# Nanobody changes at the PqqD interface

The target is coenzyme PQQ synthesis protein D (PqqD) from Thermoactinomycetaceae.

Target sequence: MKLALPDHVQISEVDGKYVLLDCRGNFFYTVSQSGAEFIEQVRQHGDMRRAIEKISMDHLVLFERVQDEMTSFADHLIQKGLLIKT

Starting nanobody (both chains are numbered sequentially): QVQLQESGGGLVQPGGSLRLSCSASGSISSFRYAGWYRQALGKQRELVANIGRDGSAVYIDSVKGRFTISRDNAKNMVYLQMNSLKPEDTAVYFCNAAAGLFRTANDEGDYWGQGTQVTVSS

Predicted complex (target, then binder):
Amino acid sequence: MKLALPDHVQISEVDGKYVLLDCRGNFFYTVSQSGAEFIEQVRQHGDMRRAIEKISMDHLVLFERVQDEMTSFADHLIQKGLLIKT
Amino acid sequence: QVQLQESGGGLVQPGGSLRLSCSASGSISSFRYAGWYRQALGKQRELVANIGRDGSAVYIDSVKGRFTISRDNAKNMVYLQMNSLKPEDTAVYFCNAAAGLFRTANDEGDYWGQGTQVTVSS
Repeated sequence: MKLALPDHVQISEVDGKYVLLDCRGNFFYTVSQSGAEFIEQVRQHGDMRRAIEKISMDHLVLFERVQDEMTSFADHLIQKGLLIKT
Repeated sequence: QVQLQESGGGLVQPGGSLRLSCSASGSISSFRYAGWYRQALGKQRELVANIGRDGSAVYIDSVKGRFTISRDNAKNMVYLQMNSLKPEDTAVYFCNAAAGLFRTANDEGDYWGQGTQVTVSS
């Protein structure tokens, strides 16, 4: 599965917190550090499996557990218009 | 809110053992992950071991076979049994509890203890 960030969505770090900015309406959403890592993987290559593998290794969590949580997180962002399935 | 407090650190000779305990002031049964990090002097904090709610544990290669993480959700405790200790294991060890990996709300993040010093020296 491939994912992409819409052109109107940016991610940045503000005062040690990670925020996803929706530039269409000047809304921002706080994300966890792992959420920011996932978004960065999407920005770099958009490959969901590669993102799961990296986060699984970095956080010492079984691939299947990361897959479950990441799929749910990605679906949530897609529903909000913050992520595109390609 | 949950507060975490580590104990069980100390000075030990190479090859020795220590058992670290992490006590939570509230329920950790809803927290999907609990883990132990360590930070050696002049280095970045590194994740050493992580354990899921179901007891599934994963370790970095350098501690596999020597360290064992466990959690007792009923007692709100997380443990790290450290055997065959080496000088390179010297660090401050921190307990961590996390509700999950991914969040989009501006609510609780991870919870951390203040750390306990482990020194392995001959």

All structures and binding effects here are computed rather than measured, and may be mistaken.

## CDR1, CDR2 and the middle of CDR3

Trial 1 makes R32→I + Y33→F in CDR1 and G100→L + A105→V in CDR3, and predicted affinity is far lower. In the parent, the best design so far, R32 forms a salt bridge with target E69 and Y33 hydrogen-bonds to it. Neither replacement side chain can do so, and both CDR3 changes add bulk near the target. The variant has no reliable pose, leaving the cause open.

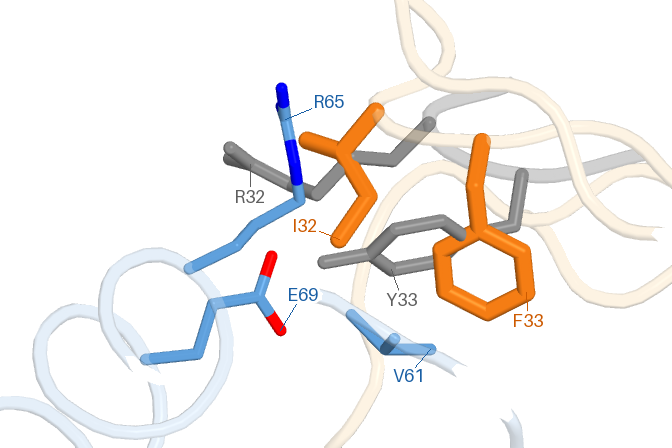
R32→I + Y33→F near target V61, R65 and E69, with old side chains gray, new ones orange and target residues blue. The close-ups each come from a single predicted structure, whose polar contacts are dashed; the description keeps to bonds found in a majority of the models.

Trial 2, N50→L + D54→E + V58→L + F102→Y, is predicted to diminish binding sharply. The parent's N50, in CDR2, hydrogen-bonds to the backbone of target H59 and L60, which a leucine side chain cannot do. Its F102, in CDR3, nestles among target F38, I55, M70 and F73, where a hydroxyl may be unwelcome. With no dependable pose, neither explanation can be singled out.

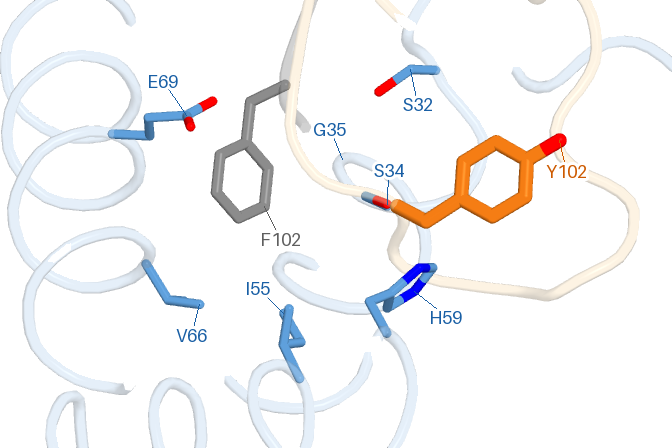
F102→Y, overlaid on the parent's pose, near target S34, G35, I55 and E69.

In trial 3, L101→W + R103→Y greatly reduces predicted binding. Binder L101 fits against target H59, V61, V66 and E69, while R103 pairs its backbone with target S32. Larger rings might crowd this stretch of CDR3, though no convincing complex emerges to show it.

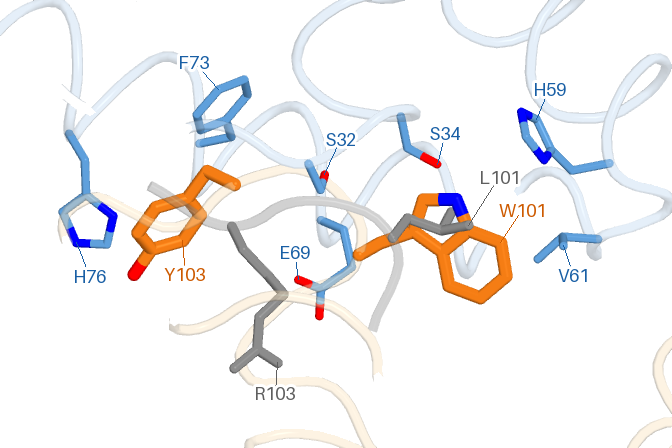
L101→W + R103→Y near target S32, H59, V61 and F73.

Trial 4 tests R103→T alone, and the modelled interface deteriorates badly, leaving no settled pose. The parent's arginine leans on target S32, but its hydrogen bonds there use the backbone, which threonine also has. The contacts do not readily explain so large a loss.

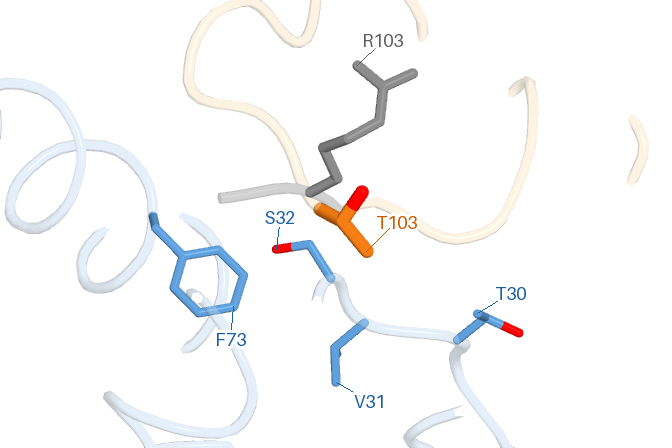
R103→T beside target T30, V31, S32 and F73.

Y33→V, in trial 5, is predicted to destabilize the complex severely. The parent's tyrosine lays its ring against target V61 and offers a hydrogen bond to target E69. Valine is short and has no hydroxyl, so it probably does neither job, and its placement on the target is uncertain.

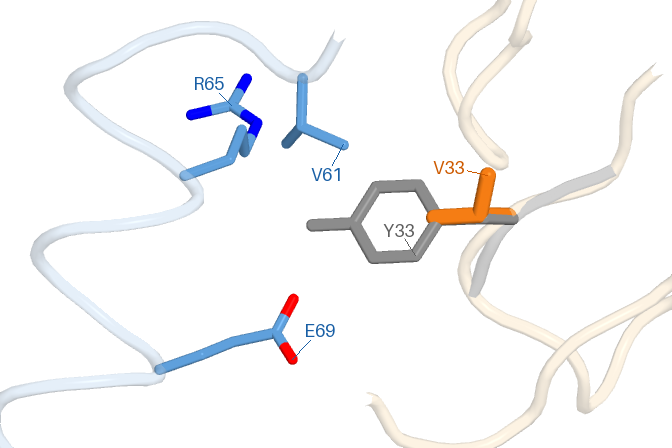
Y33→V, overlaid on the parent's pose, near target V61, R65 and E69.

With Y33→F + N106→R in trial 6, predicted affinity is much lower, and again no pose is trustworthy. Phenylalanine keeps the ring but cannot hydrogen-bond to target E69. That suggests the hydroxyl matters, although the new arginine in CDR3, replacing a residue that grazes target K17, could also introduce charge repulsion.

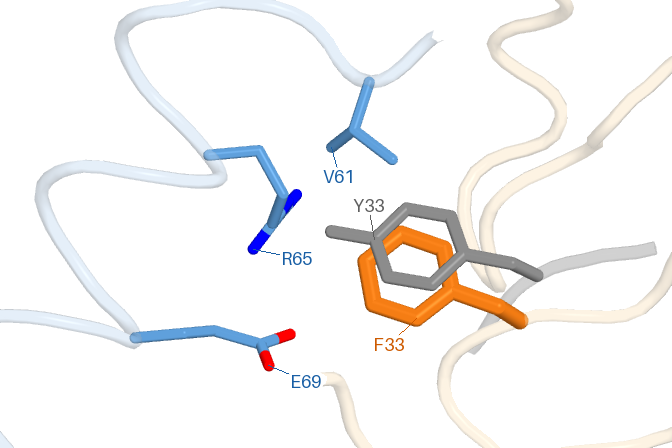
Y33→F near target V61, R65 and E69.

Trial 7 makes R32→Q, and predicted binding is improved. The salt bridge to target E69 disappears, and glutamine only brushes target R65 and E69. Meanwhile, binder Y33 gains packing against target R65. Removing a positive charge near that arginine may be worth more than the salt bridge. This variant becomes the parent.

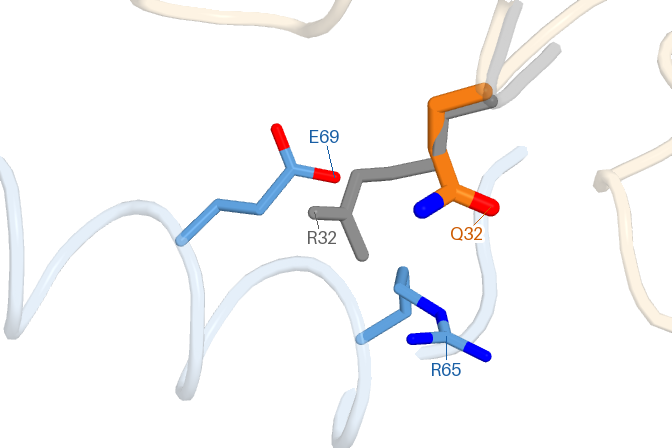
R32→Q beside target R65 and E69.

Trial 8 combines D54→E + L101→Y + T104→K + E108→N, and predicted binding is heavily reduced. In this parent, D54 forms a salt bridge with target R65, whose geometry a longer acid could disturb. Tyrosine may overfill the space of binder L101, and lysine brings charge toward nonpolar target V31 and F73. Without a reliable pose, these remain possibilities.

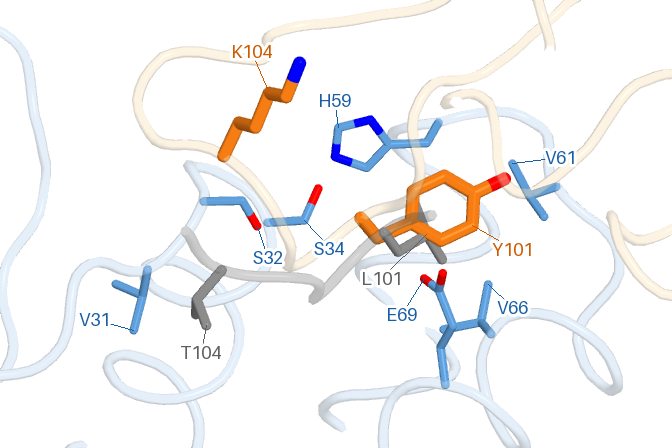
L101→Y + T104→K near target V31, S32, H59, V61 and V66.

The modelled interface deteriorates sharply in trial 9, with Y33→F + N50→Y + L101→T + E108→I. Binder Y33 loses its hydroxyl, a bulky ring replaces the amide facing target H59 and L60, and threonine offers target V61 and V66 less nonpolar surface than leucine. Binder E108 has no steady contact to lose. No credible pose helps separate these effects.

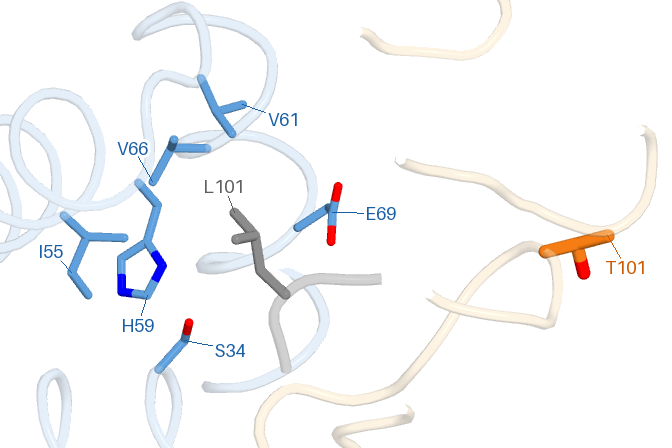
L101→T, overlaid on the parent's pose, near target H59, V61, V66 and E69.

## CDR3 along target residues 29–32

Trial 10, T104→I + A105→G, is predicted to boost binding. Where threonine only skims the surface, isoleucine packs against target Y29, V31 and F73, a patch suited to a nonpolar side chain. Binder G105 now makes backbone hydrogen bonds with target T30, perhaps because glycine lets the loop settle closer. Binder F102 also regains contact with target F38. Either change could be responsible, and both are carried forward.

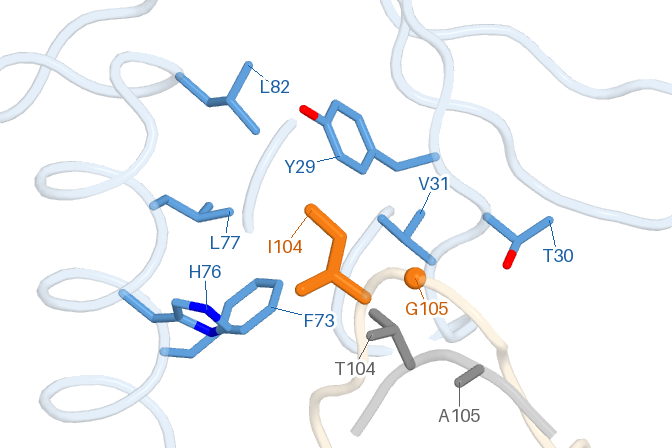
T104→I + A105→G against target Y29, T30, V31 and F73.

Predicted affinity is higher in trial 11, with S56→E + A99→L + R103→T + G109→P. In CDR2, E56 packs against target L62, which serine hardly reaches. In CDR3, P109 adds contact with target S32 and may stiffen the loop, while L99 makes no steady contact. Binder T103 keeps the backbone bonds to target S32. Since R103→T fares badly alone in trial 4, its effect seems to depend on the surrounding sequence. All four changes enter the parent.

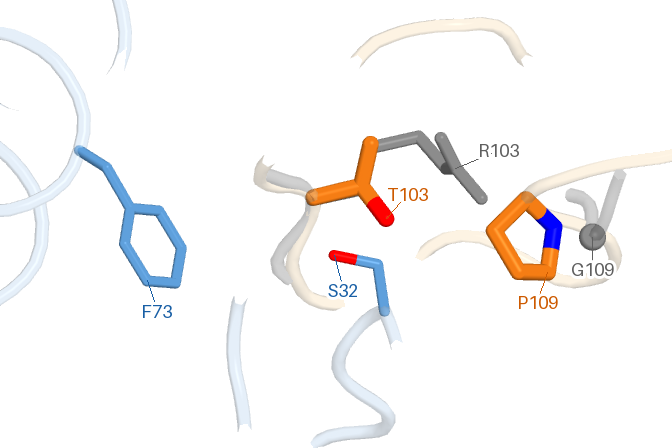
R103→T + G109→P near target S32 and F73.

Trial 12 makes V58→W + T103→I, and predicted binding is greatly reduced. Tryptophan still touches target L60 and L62, and isoleucine keeps the backbone bonds to target S32 while adding packing there. However, binder N50 loses its hydrogen bond to target H59 and its packing on target L60, and binder E56 leaves target L62. The large ring may be displacing its CDR2 neighbors.

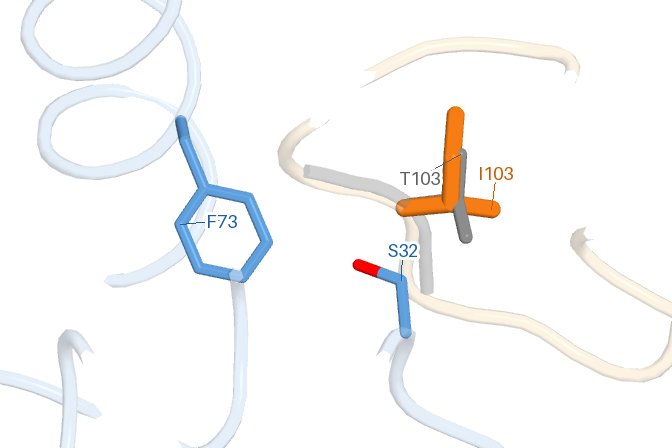
T103→I near target S32 and F73.

Trial 13, V58→K + L99→A + T103→F + I104→L, is predicted to destabilize the complex markedly. Binder F103 adds packing on target V31 and S32, but L104 trades target V31 and F73 for L77 and K80. Lysine lies along target L60, V61 and L62, while binder N50 and framework I60 stop packing on target L60. New contacts apparently do not compensate for disturbing the existing fit.

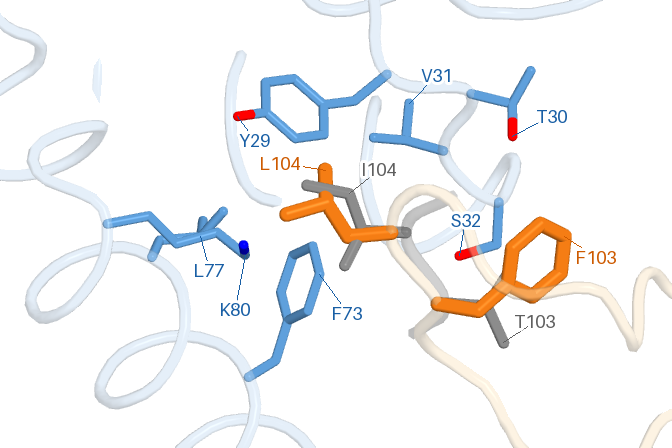
I104→L + T103→F near target Y29, V31, S32, F73, L77 and K80.

## CDR1 and CDR2 beside target residues 59–69

With F31→L + G52→A in trial 14, the modelled interface improves. The methyl group of A52 packs against target R65, where glycine has no steady contact. Binder residue 31 has no lasting target contact before or after, so any effect there is probably indirect. Binder D107 gains a hydrogen bond to target T30, while binder N50 loses the one to target H59, which therefore seems dispensable. Both changes are kept.

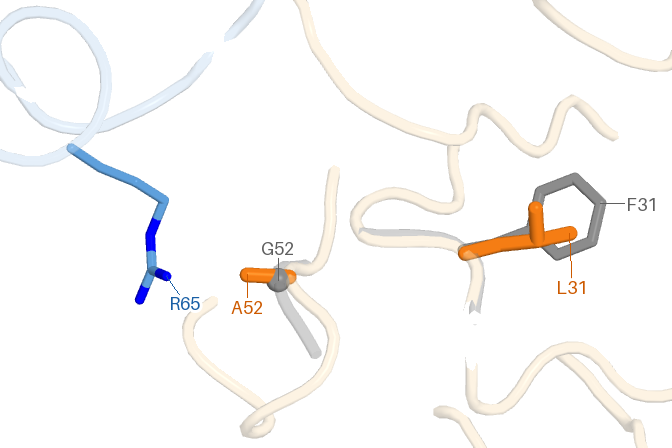
G52→A + F31→L, with target R65.

Trial 15 makes Y33→P, and predicted affinity is far lower, with no well-defined pose. Proline removes the aromatic ring that lies against target V61 and R65, along with the hydroxyl that bonds to target E69, and it constrains the CDR1 backbone. Like valine in trial 5, it suggests that this site depends on tyrosine's reach and chemistry.

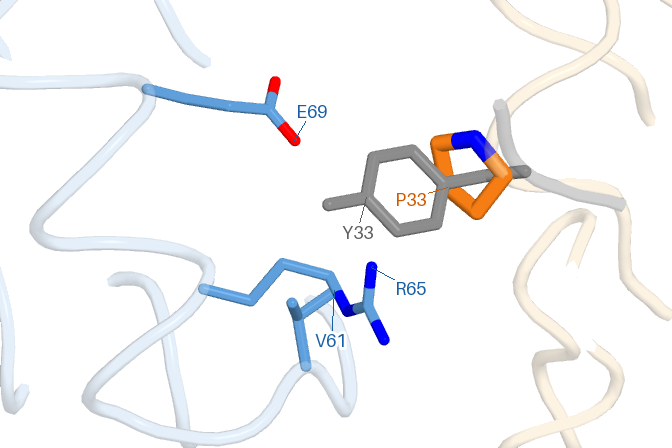
Y33→P, overlaid on the parent's pose, near target V61, R65 and E69.

Q32→K + V58→G + D107→G + P109→G, in trial 16, is predicted to diminish binding substantially. The glycines give up most of the packing on target L60 and L62, the hydrogen bond to target T30 and the contact with target S32, respectively. Lysine restores positive charge but only grazes target E69. Binder Y33 loses target R65, and binder N50 lets go of target L60, though it regains its bond to target H59. The damage may well be shared.

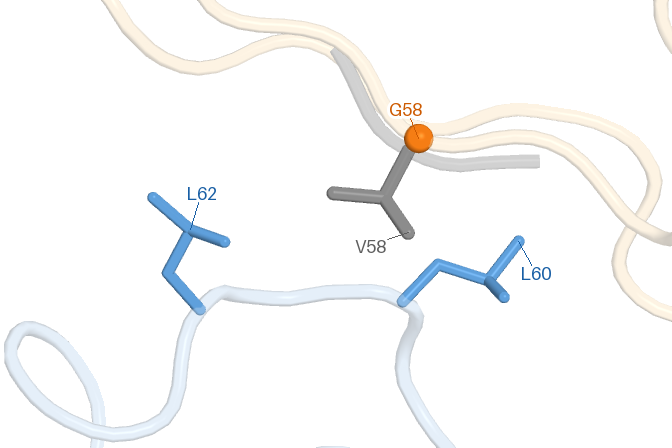
V58→G beside target L60 and L62.

## CDR3 between the target helices

In trial 17, Y59→I + G100→V + F102→G + G105→R leaves predicted binding much reduced. Binder positions 59 and 100 have little target contact either way, and R105 keeps backbone bonding to target T30. Glycine at 102, however, vacates the pocket lined by target F38, I55, V66, M70 and F73, making only a backbone hydrogen bond to target S34. That lost packing is the likeliest cause, although binder N50, L101 and D107 also lose hydrogen bonds.

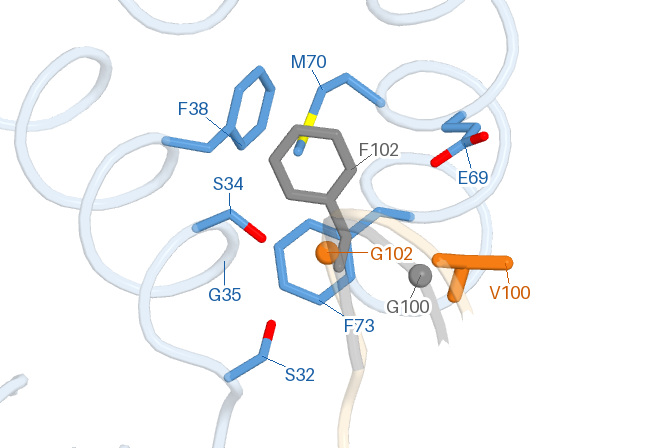
F102→G + G100→V near target S34, F38, E69, M70 and F73.

Trial 18 pairs F102→L + T103→E, and the modelled interface deteriorates considerably. Leucine still touches target M70 and F73 but loses target G35, F38, I55 and V66, suggesting that the pocket needs phenylalanine's size and shape as well as a nonpolar group. Binder E103 retains the backbone bonds to target S32, though its charge could contribute, and binder D107 loses its bond to target T30.

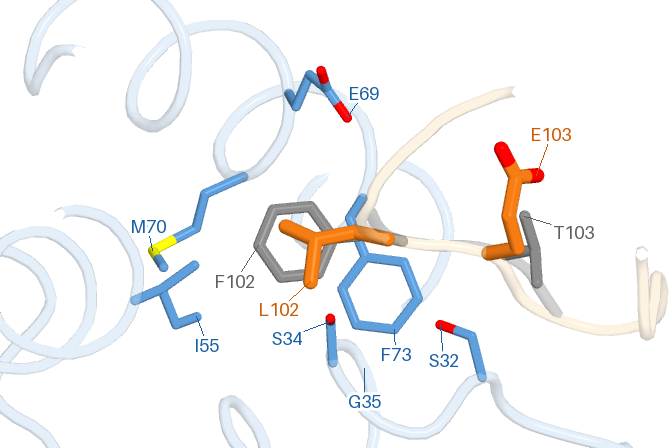
F102→L + T103→E near target S32, G35, I55, M70 and F73.

Trial 19, D54→G + L101→D, is predicted to destabilize the complex strongly. Glycine cannot keep the salt bridge to target R65. Aspartate would put a negative charge against nonpolar target V61 and V66 and beside acidic target E69. Either could be costly, and no reliable pose distinguishes them.

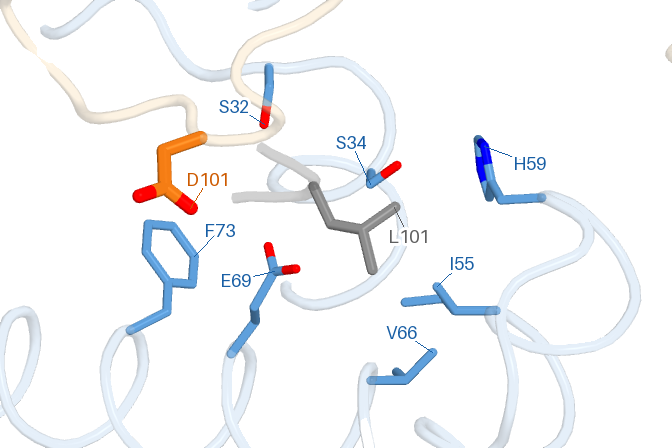
L101→D, overlaid on the parent's pose, near target H59, V66 and E69.

## What this target wants from a binder

The best design is the variant from trial 14, with far higher predicted affinity than the start and a confidently modelled interface. It carries F31→L + R32→Q + G52→A + S56→E + A99→L + R103→T + T104→I + A105→G + G109→P.

Final sequence: QVQLQESGGGLVQPGGSLRLSCSASGSISSLQYAGWYRQALGKQRELVANIARDGEAVYIDSVKGRFTISRDNAKNMVYLQMNSLKPEDTAVYFCNAALGLFTIGNDEPDYWGQGTQVTVSS

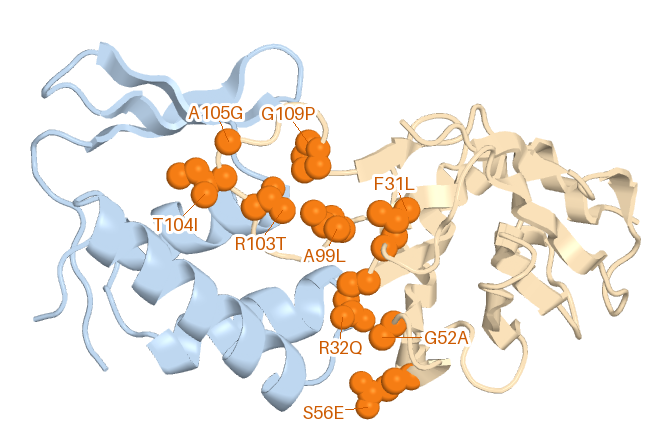
The final complex, with the target pale blue, the binder pale orange and side chains that differ from the start as orange spheres.

The predictions favor a nonpolar core in CDR3: binder F102 in the pocket around target F38, I55, M70 and F73, L101 against target V61 and V66, and I104 on target Y29, V31 and F73. Alongside it, binder residues 103 and 105 pair their backbones with target S32 and T30. Threonine and glycine serve there in the final loop, supported by D107 and P109.

Around target R65 and E69, the predictions favor tyrosine at binder 33, neutral glutamine at 32 and a small alanine at 52, with acidic D54 and E56 both forming salt bridges to target R65 in the final model. Target L60 is held by binder N50, V58 and framework L47 and I60.

The predictions argue for avoiding replacement of binder Y33, a smaller residue at 102, bulky or polar residues at 101, and anything much longer or shorter than valine at 58. Only the warning about Y33 rests on single changes; the others are inferred from combinations.